# Side-chain swaps in a minibinder against an NHL repeat protein

The target was an NHL repeat-containing protein from Rotaria, possibly a single domain of it.

Target sequence: MPGVIVAGNSIGGDNATQLSGPGGIFVDVFGILYVADSQNHRIQRWDNGALSGVTVAGTGVGGSNSSQLYYPRDIVVDSNDYMYIANAGDSRIIRWAPNSNTGECIVACSGIFGNGADQISLPFALAFDSYGSIYISDTFSSRVQKFEILDSFGYDIIVNNIDEVNEDERSDST

The binder was a helical miniprotein of 67 residues.

Starting sequence: SEARQRMNDMIGEILLYNTKAYLKINGGKSEELKIIISLYETYLETKDEKYIDEGKKRFKKWLKSQQ

The site on the target included the aromatic residues Tyr70, Tyr71, Phe113, Phe124 and Phe140, along with Leu122 and Arg73. The binder met it with helices 1 and 3. All structures and outcomes here were computed rather than measured, and real binding may differ. Each step was made from, and compared with, the working design, meaning the best one so far.

## 1. Glu13Ile and Lys60Ser

Binder Glu13, in helix 1, hydrogen-bonded to target Tyr71, while Lys60, in helix 3, lay against target Phe140. Swapping both gave a poorer predicted binder, which was dropped. It could not be placed reliably on the target. Isoleucine cannot make that hydrogen bond and serine has little reach, so either may have contributed.

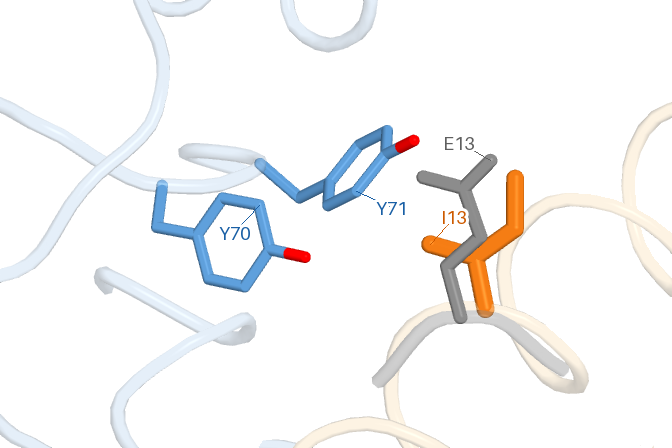
Glu13Ile, with the old side chain gray, the new one orange, and target Tyr70 and Tyr71 blue. In every panel, a dashed line is a polar contact in that particular model; a bond that most other predictions lack is treated as absent in the text.

## 2. Gln67His

The binder's last residue, Gln67, only grazed target Asn115. With histidine there, predicted binding was essentially unchanged, and glutamine stayed. His67 found no lasting contact, suggesting that this chain end mattered little.

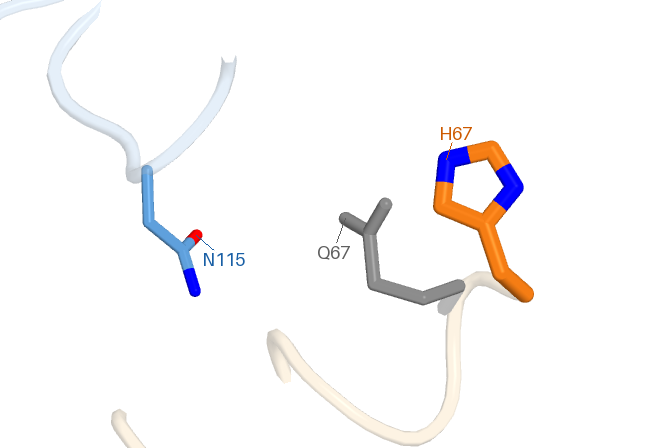
Gln67His beside target Asn115.

## 3. Met7Glu

Met7, in the binder's first helix, brushed target Arg73. Glutamate made predicted binding much stronger and entered the working design. Glu7 formed a salt bridge with Arg73, whose positive charge probably suited a carboxylate far better than a neutral methionine.

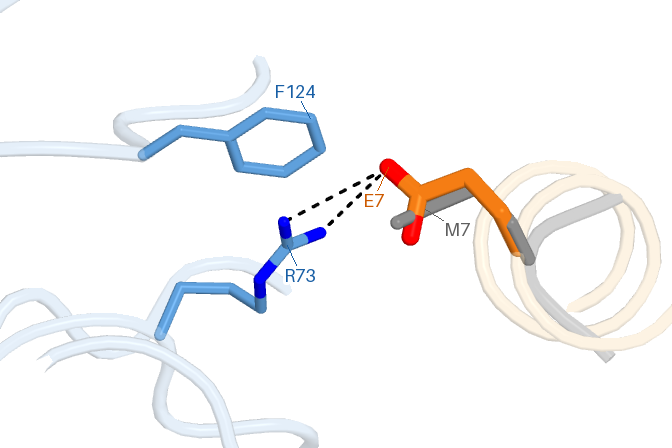
Met7Glu with target Arg73 and Phe124.

## 4. Ile14Arg, Leu15Gln, Asn18Ser and Leu63Trp

Binder Ile14 nestled against target Tyr71, Ala88, Gly89 and Leu122. Leu15, Asn18 and Leu63 all touched target Phe113, and Leu15 also reached Phe140. The modelled interface deteriorated sharply, and the swaps were discarded. No dependable binding arrangement emerged. Putting charged and polar groups on a hydrophobic surface was a plausible cause, though no swap was isolated.

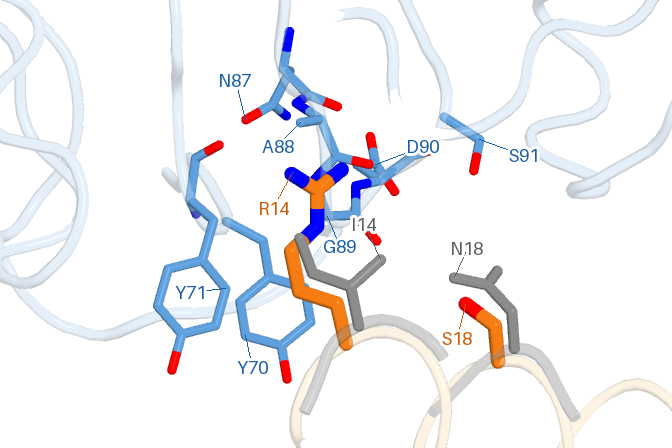
Ile14Arg and Asn18Ser laid onto the earlier design's pose, near target Tyr71, Ala88, Gly89 and Ser91.

## 5. Glu13Asp, Ala21Lys, Tyr22Asp and Trp62Phe

Binder Glu13 rested on target Tyr71. Tyr22 lay against target Ile112 and Phe113, hydrogen-bonding to the latter's backbone, while Ala21 and Trp62 had no regular partner. The variant was a better predicted binder, and all four swaps were carried forward.

Lys21 formed a salt bridge with target Asp90 and a hydrogen bond to the Gly111 backbone, although it also approached the like-charged Arg92. Binder Asp13 hydrogen-bonded to Tyr71, and Asp22 kept the backbone bond. Elsewhere, binder Asn18, Ile25 and Leu63 gained contacts with target Ser91, Ile112 and Gly114, respectively. The added polar pairing may have helped, but the credit belonged to the set.

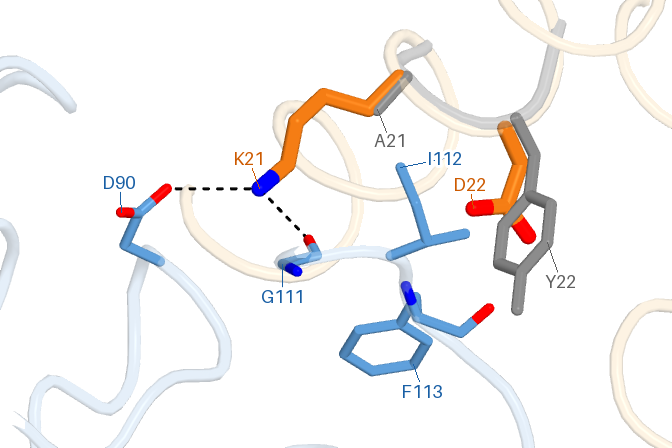
Tyr22Asp and Ala21Lys near target Asp90, Gly111, Ile112 and Phe113, with the old binder laid onto the new pose.

## 6. Phe59Leu

From helix 3, binder Phe59 leaned on target Phe113 and Phe140. Leucine left the modelled interaction about as strong and was not adopted. It reached both rings, so an aliphatic side chain apparently sufficed.

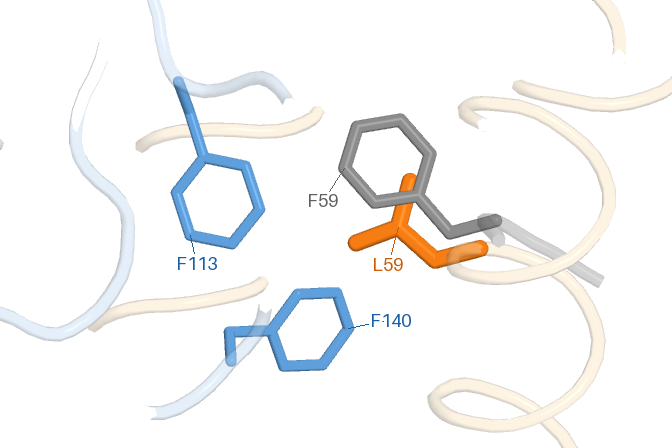
Phe59Leu with target Phe113 and Phe140.

## 7. Asp13Arg, Tyr17Lys, Asp22Leu and Leu63Val

Binder Asp13 and Asp22 hydrogen-bonded to target Tyr71 and the Phe113 backbone, respectively. Tyr17 lay on target Tyr70 and hydrogen-bonded to Ser64, and Leu63 covered target Gly114 and Asn115. Predicted binding was far weaker, so the working design stood.

Those hydrogen bonds vanished, and Val63 reached only Asn115. Lys17 gained a salt bridge to target Asp90, which seemingly could not offset the losses.

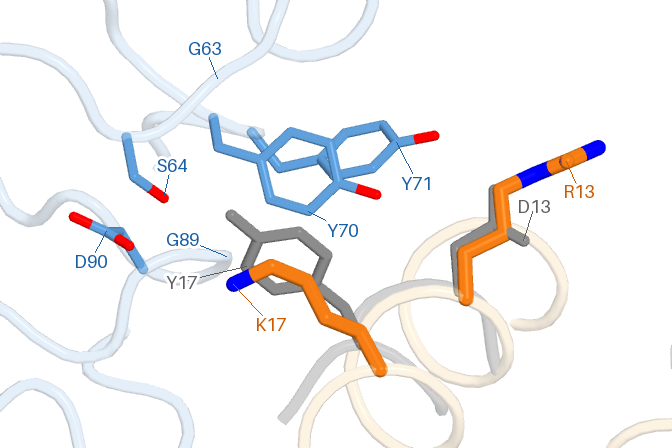
Tyr17Lys and Asp13Arg near target Ser64, Tyr70, Tyr71 and Asp90.

## 8. Ile14Asp, Tyr17Trp, Lys60Phe and Lys61Tyr

Binder Ile14 touched target Tyr71, Gly89 and Leu122, and Tyr17 engaged target Ser64 and Tyr70. In helix 3, Lys60 met target Phe140, while Lys61 had no consistent contact. This was a much poorer predicted binder and was set aside. Its position on the target was uncertain. The cost of burying a charge at position 14 was one possible reason.

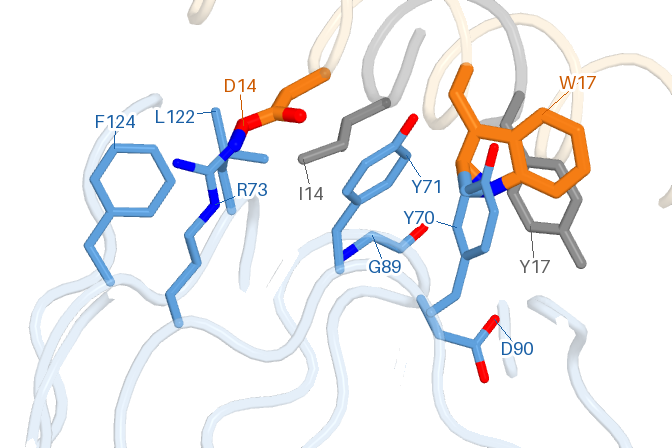
Ile14Asp and Tyr17Trp with target Tyr70, Tyr71, Gly89 and Leu122.

## 9. Asp13Trp and Lys21Ser

Binder Asp13 hydrogen-bonded to target Tyr71, and Lys21 linked to target Asp90 and Gly111. The modelled interaction got weaker, and neither swap was kept. Trp13 touched Tyr71 without a hydrogen bond, and Ser21 merely skimmed Gly111, with no salt bridge. These losses probably outweighed a new contact between binder Leu15 and target Leu122.

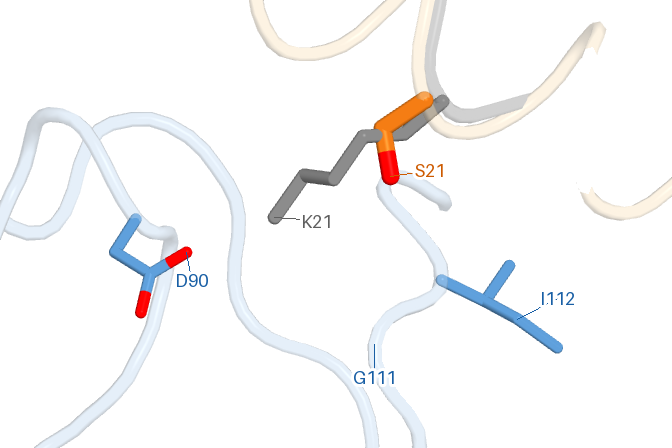
Lys21Ser near target Asp90, Gly111 and Ile112.

## 10. Arg6Gln and Asn18Gln

Binder Arg6 hardly reached target Gln39. Asn18 sat against target Phe113 and hydrogen-bonded to Ser91 and the Gly89 backbone. With glutamine at both positions the modelled interface deteriorated, and the pair was dropped. Yet Gln6 hydrogen-bonded to Gln39, Gln18 kept the same partners, and binder Ile14 now touched Phe113. The contacts did not explain the result.

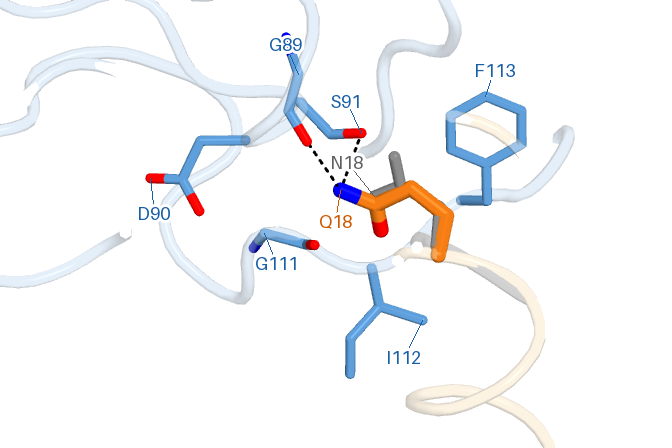
Asn18Gln with target Gly89, Ser91 and Phe113.

## 11. Tyr17Arg and Leu63Gly

Binder Tyr17 spanned target Ser64 and Tyr70, while Leu63 rested on target Gly114 and Asn115. The swaps made predicted binding much weaker and were rejected. Arg17 still met Tyr70 but lacked the Ser64 bond, Gly63 scarcely reached Asn115, and binder Ile25 came away from target Ile112. Both helices may have been seated less well.

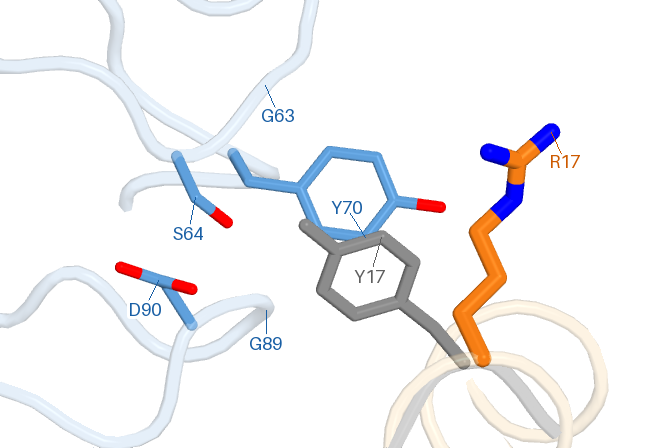
Tyr17Arg near target Ser64, Tyr70 and Asp90.

## 12. Asn18Gly

This swap removed the binder side chain that hydrogen-bonded to target Gly89 and Ser91 and touched Phe113. Predicted binding held about level, and asparagine stayed. Gly18 retained only a glancing contact with Phe113. The hydrogen bonds apparently brought little net benefit, perhaps because polar groups must shed water to form them.

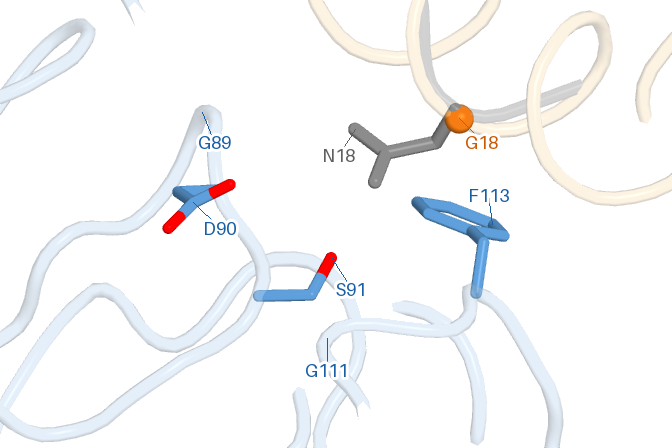
Asn18Gly with target Gly89, Ser91 and Phe113.

## 13. Ile11Met and Tyr17Met

Binder Ile11 lightly touched target Phe124, and Tyr17 engaged target Ser64 and Tyr70. The modelled interaction got far weaker, leaving the working design in place. Met11 packed against target Leu122 and Phe124, Met17 against Tyr70 and Asp90, and binder Lys21 against Ile112. Losing the tyrosine's ring and hydroxyl was a likely cause: every variant that replaced Tyr17 fared much worse, although each carried other swaps too.

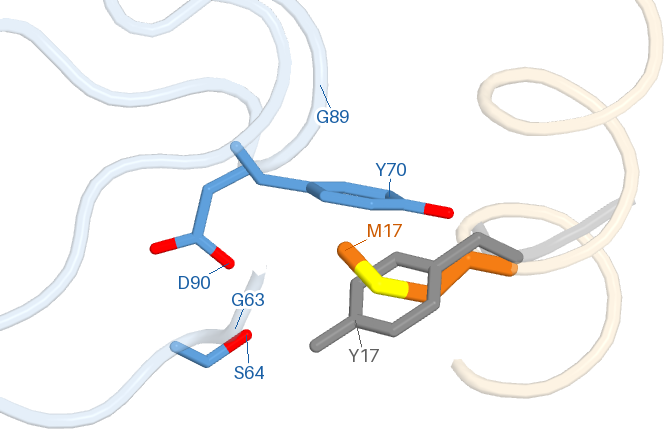
Tyr17Met near target Ser64, Tyr70 and Asp90.

## 14. Phe59Leu and Phe62Trp

Binder Phe59 contacted target Phe113 and Phe140, whereas Phe62 had no stable partner on the target. The modelled interface neither improved nor deteriorated appreciably, and the swaps were not retained. Leu59 again met both rings and Trp62 made no lasting contact, suggesting that both positions tolerated these hydrophobic exchanges.

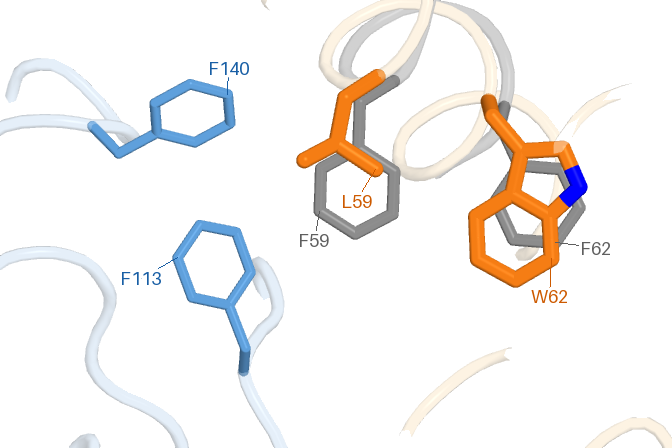
Phe59Leu and Phe62Trp with target Phe113 and Phe140.

## 15. Asp13Glu and Phe62Trp

Binder Asp13 lay against target Tyr71 and hydrogen-bonded to it, while Phe62 remained unengaged. Predicted binding was stronger, and both swaps joined the working design. Glu13 kept the Tyr71 contacts, Trp62 found no partner, and binder Lys21 added a hydrogen bond to the backbone of target Asp90. Since Phe62Trp had shown no evident effect in step 14, glutamate's longer reach was the likelier cause, though it was not tested alone.

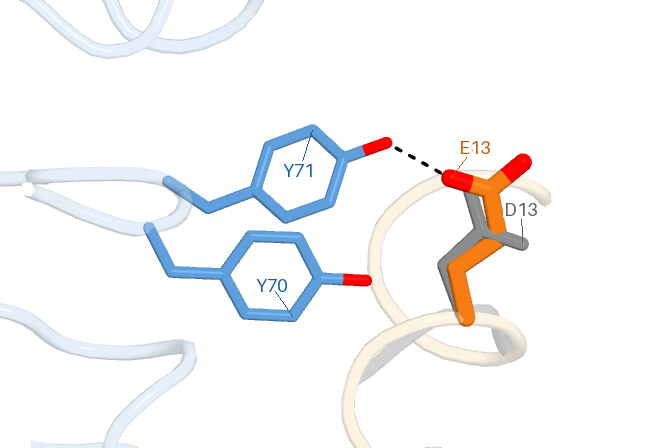
Asp13Glu beside target Tyr70 and Tyr71.

## 16. Asn18Gln

Binder Asn18 still hydrogen-bonded to target Gly89 and Ser91 and touched Phe113. Lengthening it produced a far poorer predicted binder, which was discarded. Gln18 kept those contacts, but binder Glu13 lost its hydrogen bond to target Tyr71, and Lys21 and Asp22 lost theirs to the backbones of target Asp90 and Phe113. As glycine had been tolerated, the extra length probably nudged helix 1 out of position.

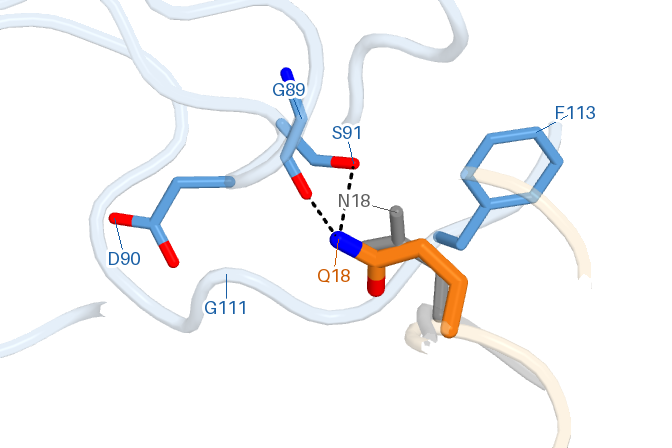
Asn18Gln near target Gly89, Asp90, Ser91 and Phe113.

## What this target wants from a binder

The best design came from step 15 and was a far better predicted binder than the start, with a confidently modelled interface. Its net swaps were Met7Glu, Ala21Lys and Tyr22Asp.

Final sequence: SEARQRENDMIGEILLYNTKKDLKINGGKSEELKIIISLYETYLETKDEKYIDEGKKRFKKWLKSQQ

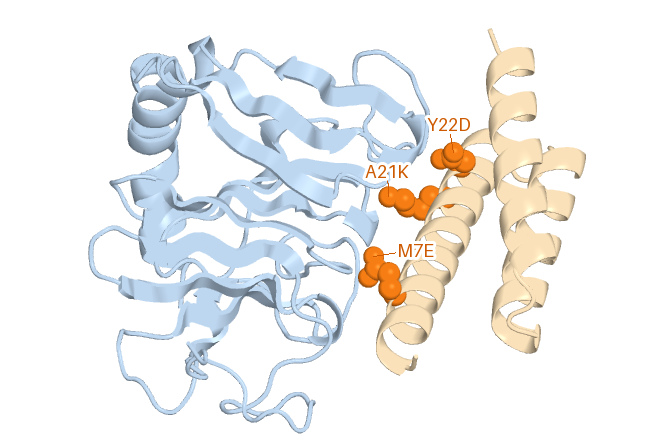
The final complex, with the target pale blue, the binder pale orange, and side chains that differ from the start as orange spheres.

The predictions favored a hydrophobic center, with binder Ile14 against target Tyr71 and Leu122, and Leu15 and either phenylalanine or leucine at 59 against target Phe113 and Phe140. Binder Ile25 and Leu63 extended that packing along the target loop from Ile112 to Asn115.

Around this center they favored matched polar partners, most clearly binder Glu7 opposite target Arg73. Combined swaps also supported Glu13 at target Tyr71, Tyr17 at Ser64 and Tyr70, Lys21 at Asp90, and Asp22 at the Phe113 backbone.

They disfavored glutamine at binder position 18, where the smaller asparagine or glycine served. On the less direct evidence of grouped swaps, they also argued against charge at 14, replacing Tyr17, bulky or hydrophobic residues at 13, and shrinking Leu63.